Designing a nanobody against tRNA pseudouridine synthase A

How does a binder grip a surface that is partly greasy and partly charged? The site considered here, on tRNA pseudouridine synthase A from Bacillota, mixes exposed phenylalanines with acidic and basic side chains across a set of strands and loops. Covering nonpolar surface releases water, but covering a charged or polar group costs energy unless the binder supplies a partner for it. The binder, a nanobody, has to balance these demands with its three variable loops, CDR1, CDR2 and CDR3.

Target sequence: MNRIKALVEYEGTRYSGFQRQPRGLTIEGELEAAICKLTGERVKVLAAGRTDAGVHALGQVIAFDTESPIPPERFAPALNSVLPSDIRVLKSEKAKEGFHPRYQARAKAYRYLIYRQEEGRTFYRNLAYYYPQPLDLPAMAKAARYMEGTHDFMAFCASGSGVRNYVRTVFEVSINEKPPFLQIDVCGDGFLYNMVRIMVGTLLEVGRKRLAPEEVEQILLSRDRQRAGPTVPACGLYLKRVFY

Starting nanobody: EVQLQASGGGLVQAGGSLRLSCAASGRTSDLYVSAWFRQAPGKEREFVTAIIVFTGRTSYTDSVKGRFTISRDNAKNTVYLEMNSLKPEDTAVYYCATEERFNPRRFGSVSFWAYWGQGTQVTVSS

All structures and binding effects described here come from computed models of the complex and their evaluation, with nothing measured. Residues are numbered sequentially along each chain, not by an antibody numbering scheme.

In the starting model, CDR1 runs beside the target's R106, making backbone hydrogen bonds through S29 and L31, while Y32 rests on the target's F171. In CDR2, F54 lies among the target's R106, A107, F171 and F243, and T55 and R57 meet the target's E172 and its neighbors. From CDR3, F102 covers the target's G149, T169 and F171. Mutations always refer to the nanobody. Each candidate is built from and compared with the parent, meaning the best design so far.

Candidate 1. F102R ranks worse than the parent. The phenylalanine ring lies over the target's G149, T169 and F171, a patch with no charged side chain to pair with an arginine. The mutant cannot be placed reliably on the target, so its contacts are unknown. A reasonable inference is that a flexible, charged chain is a poor substitute for a flat ring here. The starting design remains the parent.

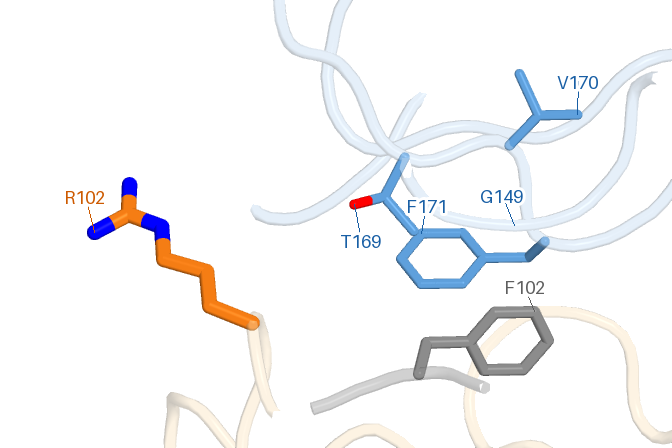
F102R overlaid on the parent's pose near the target's G149, T169, V170 and F171, with the old side chain in gray, the new one in orange and target residues in blue. Throughout, dashed lines are the polar contacts of just the one model drawn; only those that persist from model to model count as bonds in the text.

Candidate 2. With D30Y/T55S/R57E, predicted binding is greatly reduced. In the parent, D30 only grazes the target's R106, T55 hydrogen-bonds to the target's E172 and touches C187, and R57 forms a salt bridge with the target's E148 despite the nearby positive charge of R145. No dependable model of the new complex emerges. Putting a glutamate beside E148 and E172 could replace attraction with repulsion, and serine lacks threonine's methyl group, but the three effects cannot be separated. None of these mutations is kept.

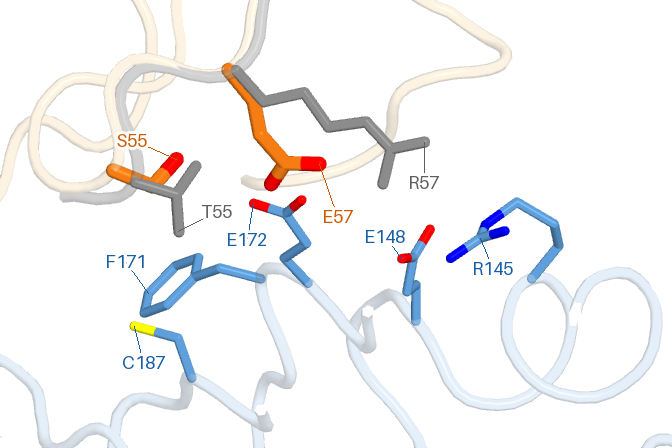
R57E and T55S overlaid on the parent's pose, with the target's R145, E148, F171, E172 and C187.

Candidate 3. Y32R is computed to be favorable. The tyrosine in CDR1 leans against the target's F171, and the arginine preserves that contact while adding a salt bridge to the target's D189. Arginine suits such a boundary because its hydrocarbon stem and flat guanidinium group can lie along a ring while its charge engages a carboxylate. The new pairing probably outweighs the loss of the backbone hydrogen bond between the binder's L31 and the target's R106. This candidate becomes the parent.

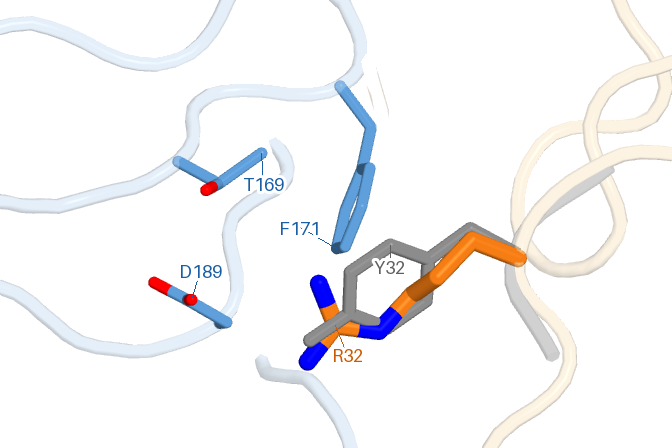
Y32R with the target's T169, F171 and D189.

Candidate 4. R32Y/F54Y/F102N ranks far worse. All three parent residues touch the target's F171, and F102 now also makes a backbone hydrogen bond to the target's T150. The candidate's position on the target is too uncertain to read contacts from. Reverting residue 32 removes the charge that pairs with D189, while the other mutations bring polar groups to places held by plain phenyl rings. Any of these might contribute, and the parent stands.

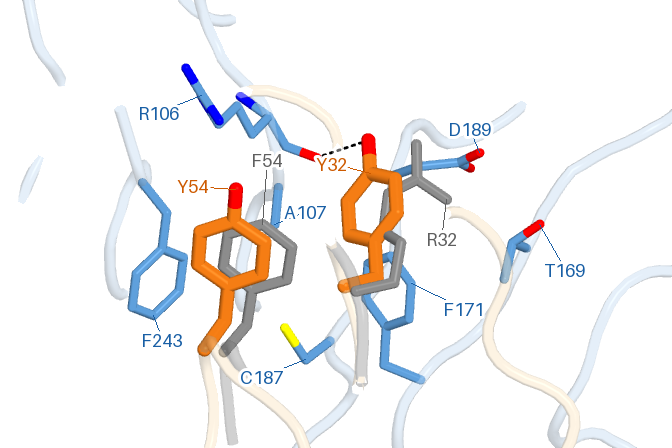
F54Y and R32Y among the target's R106, A107, T169, F171, D189 and F243.

Candidate 5. Predicted affinity is much lower for L31S/F102I. The parent's L31 makes only marginal contact with the target's R106, whereas F102 has a substantial footprint on G149, T169 and F171. This makes the loss of the ring the more obvious suspect, although isoleucine is also hydrophobic. With no trustworthy bound structure and two simultaneous changes, an effect of L31S on CDR1 cannot be excluded. Both mutations are dropped.

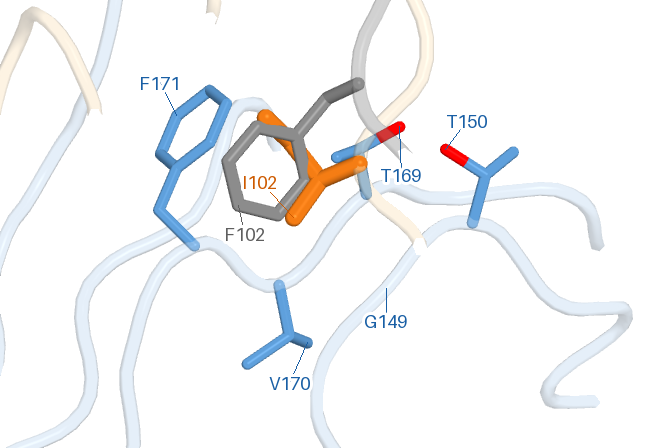
F102I beside the target's G149, T150, T169, V170 and F171.

Candidate 6. S29F leaves predicted binding essentially unchanged. The backbone hydrogen bond from residue 29 to the target's R106 survives, as it can when the bond does not depend on the side chain, and the new ring settles against R106. Aromatic rings often associate well with arginine, yet the added contact brings no clear benefit in this setting. The parent keeps its serine.

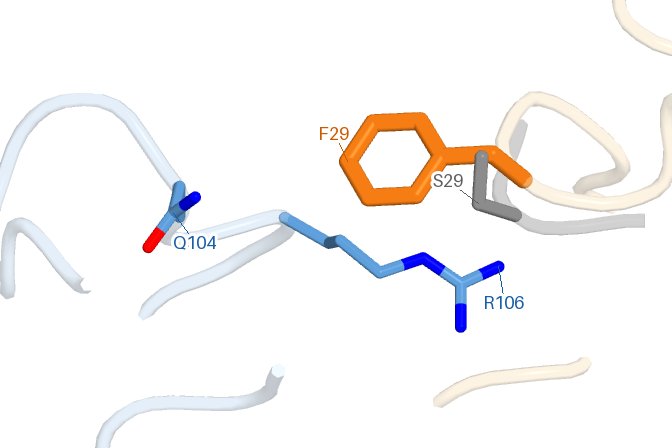
S29F near the target's Q104 and R106.

Candidate 7. S29F/L31V ranks about level with the parent. F29 again lies against the target's R106 and retains its backbone hydrogen bond, and V31 makes a backbone hydrogen bond to R106 where the leucine only brushed it. Elsewhere, a salt bridge between the binder's R105 and the target's E217 disappears. The gains and the loss may cancel, or each may matter little. The parent is retained.

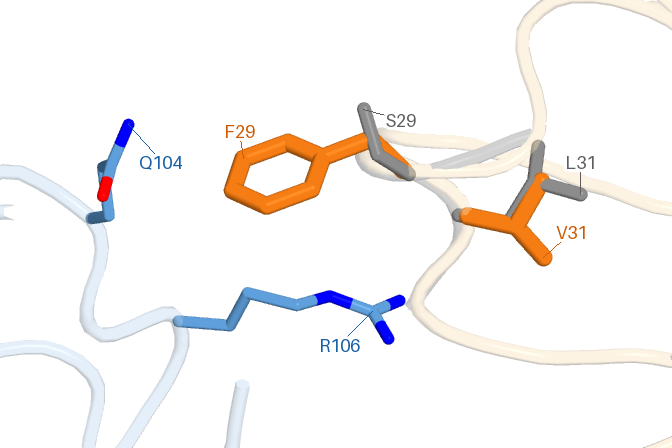
S29F and L31V alongside the target's Q104 and R106.

Candidate 8. S29L/F54I/F102Y is computed to be strongly unfavorable. It alters the CDR1 residue that hydrogen-bonds to the target's R106, along with both phenylalanines that touch the target's F171, and the prediction fails to settle on a binding mode. Isoleucine may cover the surface around A107 and F243 less well than a ring, and tyrosine's hydroxyl would need both room and a partner near G149 and T169. Neither idea is tested on its own here, and the candidate is set aside.

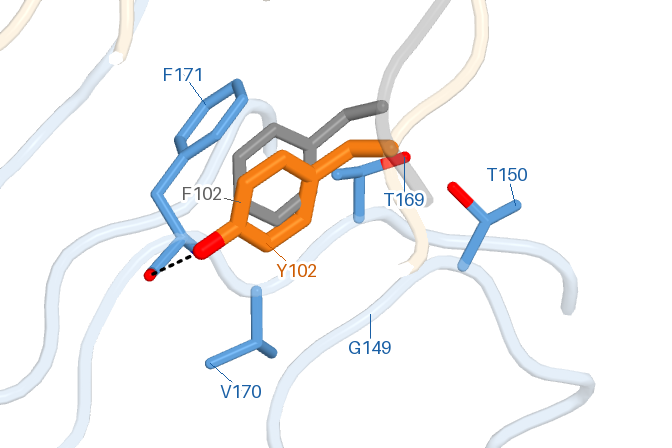
F102Y with the target's G149, T150, T169, V170 and F171.

Candidate 9. Predicted binding is improved with S29F/E99S/P104I. F29 keeps the backbone hydrogen bond and now lies against both Q104 and R106 of the target. In CDR3, residue 99 has no persistent target contact before or after, and residue 104 gives up a glancing contact with the target's G149. The binder's L31 regains its backbone hydrogen bond to R106 and R32 fits more closely against the target's D189, although the bridge from the binder's R105 to the target's E217 is lost. Since S29F alone was neutral, the CDR3 mutations probably contribute indirectly, perhaps by changing how the loops sit. All three are carried into the new parent.

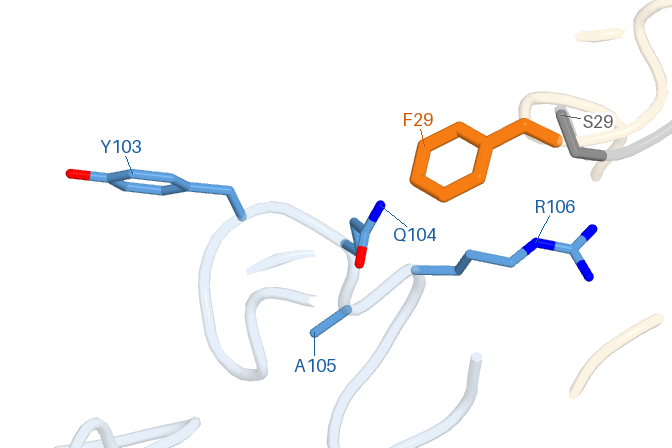
S29F beside the target's Y103, Q104, A105 and R106.

Candidate 10. F29V/R32K/R57K gives a much lower predicted affinity. In the parent, F29 spans the target's Q104 and R106, R32 hydrogen-bonds to T169 as well as contacting F171 and D189, and R57 pairs with E148. The mutant yields no reliable complex. Both lysines preserve positive charge, but they lack arginine's reach and planar set of hydrogen-bond donors, and valine offers less surface than phenylalanine. Conserving charge and hydrophobicity is apparently not enough for this combination, and the parent is unchanged.

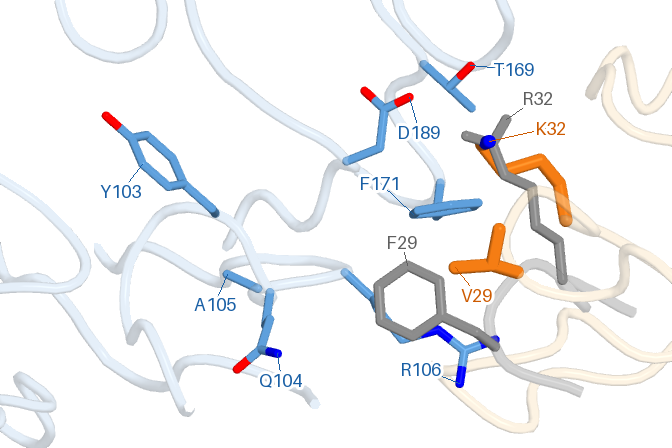
R32K and F29V with the target's Q104, R106, T169, F171 and D189.

Candidate 11. F29Q/F54I/R57A ranks far below the parent. It removes both rings that lie against the target's R106, and it cuts back the arginine that reaches the target's E148 and E172. Alanine cannot form that salt bridge, so weakening across both CDR1 and CDR2 is plausible. The model is too uncertain to show what replaces these contacts or which loss matters most. Nothing is carried forward.

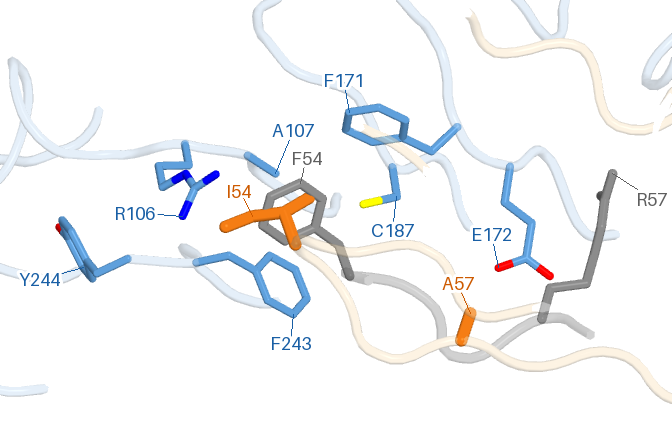
F54I and R57A near the target's R106, A107, F171, E172, C187 and F243.

Candidate 12. For I52F/F54Q, predicted binding is sharply reduced. I52 sits at the fringe of the target's F171, while F54 occupies the largely nonpolar surface formed by A107, F171, F243 and the stem of R106. No convincing bound arrangement is found. Glutamine would bring an amide onto that surface, and a ring at position 52 could crowd its neighbors instead of replacing the one lost from 54. The parent stays as it is.

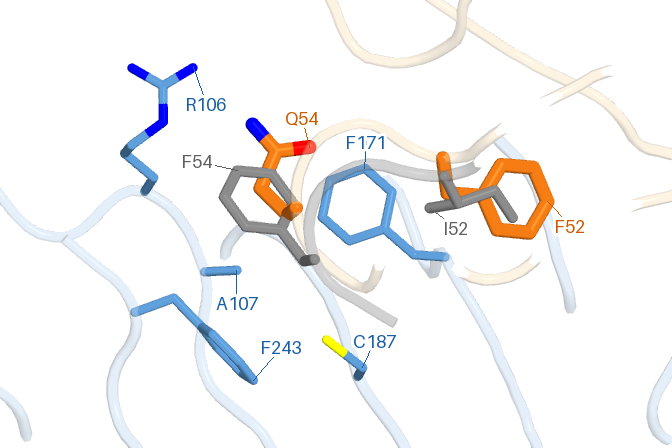
F54Q and I52F with the target's R106, A107, F171, C187 and F243.

Candidate 13. T28L/A114D ranks better. Residue 28 moves from a faint contact with the target's R106 to a backbone hydrogen bond with it, while the binder's R32 loses some close contact with the target's D189 but keeps the salt bridge. Residue 114, in CDR3, has no lasting target contact in either form. Because the new bond uses the backbone, leucine may act by adjusting the path of CDR1, though a contribution from A114D cannot be ruled out. Both mutations pass into the new parent.

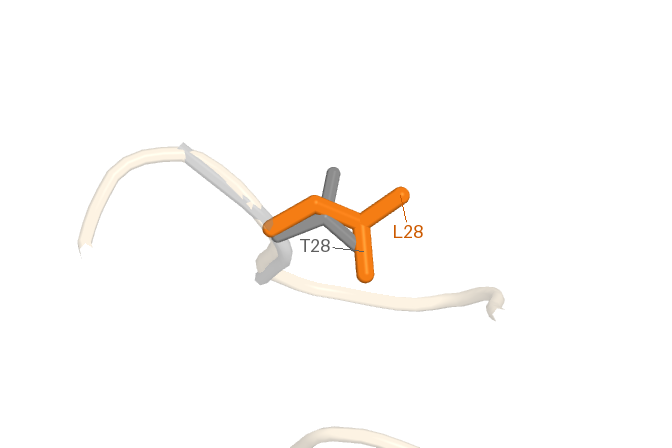
T28L, with no target residue close enough to be drawn.

Candidate 14. F54V/T55K is computed to be highly unfavorable. V54 still touches the target's R106, A107, F171 and F243, and K55 replaces threonine's hydrogen bond to the target's E172 with a salt bridge while reaching C187 and F243. Neighboring residues shift: R32 trades its hydrogen bond to the target's T169 for close contact with T169 and D189, and R57 leaves E172 for a hydrogen bond to the backbone of F171. These contacts do not explain so large a drop. Valine may fill the space poorly, or lysine may be costly to remove from water. The parent is kept.

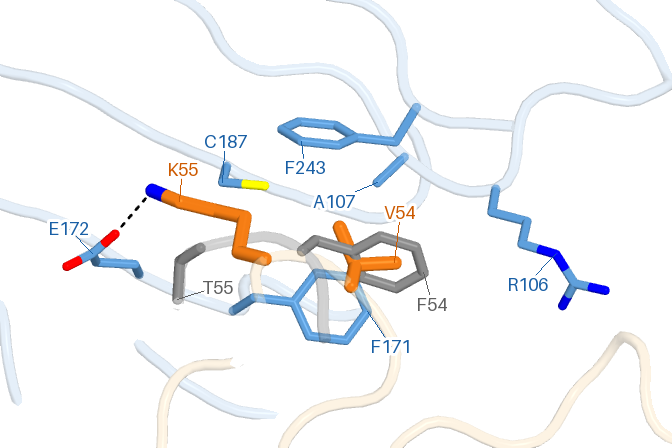
F54V and T55K among the target's R106, A107, F171, E172, C187 and F243.

Candidate 15. Predicted affinity falls steeply with F29T. Threonine retains the backbone hydrogen bond to the target's R106, but the ring's contacts with Q104 and R106 vanish, as does the backbone hydrogen bond from the binder's L28. Compare candidate 6, where serine and phenylalanine were about equivalent. The ring seems to matter in the context of the later mutations, perhaps because it supports the present arrangement of CDR1. F29 stays.

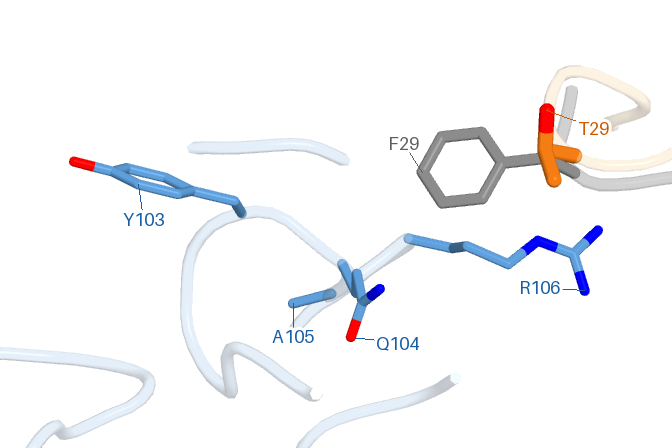
F29T beside the target's Y103, Q104, A105 and R106.

Candidate 16. F54Y ranks much worse than the parent. Tyrosine touches the same target residues as phenylalanine, namely R106, A107, F171 and F243, but CDR1 loosens. Both L28 and F29 lose their backbone hydrogen bonds to R106, and F29 loses contact with the target's Q104. The added hydroxyl may be hard to accommodate and may disturb the region around R106, which both loops share. The mutation is not kept.

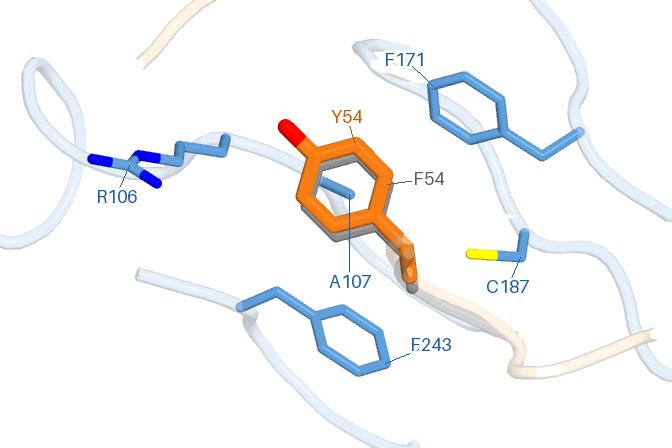
F54Y with the target's R106, A107, F171, C187 and F243.

Candidate 17. F102I greatly reduces predicted binding. Isoleucine still reaches the target's G149, T169 and F171, so the identity of the contacts does not account for the result. Shape is a likelier explanation: a branched side chain may cover the flat surface at a glycine less snugly than a ring. This single mutation also suggests that F102I could have been enough to cause the drop in candidate 5. The parent retains F102.

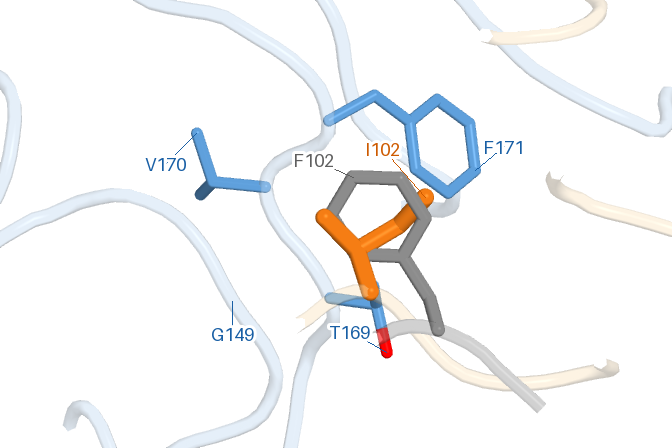
F102I near the target's G149, T169, V170 and F171.

The best design overall is candidate 13, which carries T28L/S29F/Y32R/E99S/P104I/A114D relative to the start. It ranks far better than the starting nanobody, although its predicted interface is only moderately confident.

Final nanobody: EVQLQASGGGLVQAGGSLRLSCAASGRLFDLRVSAWFRQAPGKEREFVTAIIVFTGRTSYTDSVKGRFTISRDNAKNTVYLEMNSLKPEDTAVYYCATSERFNIRRFGSVSFWDYWGQGTQVTVSS

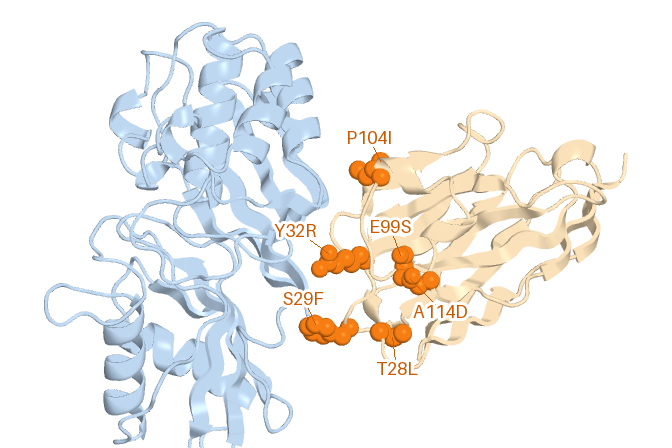
The whole final complex, with the target in pale blue, the binder in pale orange and the side chains that differ from the start as orange spheres.

What does this target want from a binder? The predictions favor phenylalanine at binder positions 54 and 102, both meeting the target's F171. F54 also covers the target's R106, A107 and F243, and F102 covers G149 and T169. Every candidate that replaces either ring ranks worse, and single mutations argue specifically against tyrosine at 54 and against isoleucine or arginine at 102.

In CDR1, the models favor arginine at 32, where it can lie on the target's F171, pair with D189 and hydrogen-bond to T169. They also favor a loop path that lets the backbone of residues 28, 29 and 31 bond to the target's R106, supported in the final design by a ring at 29 that should not be cut back to threonine. In CDR2, T55 and R57 serve the target's E172 and E148 and are best left in place, although they are changed only in combination with other residues. The mutations at 99, 104 and 114 come with better predictions but have no individually established role. The main things to avoid are shrinking the rings, adding polar groups to them, and assuming that a similar side chain touching the same residues will fit equally well.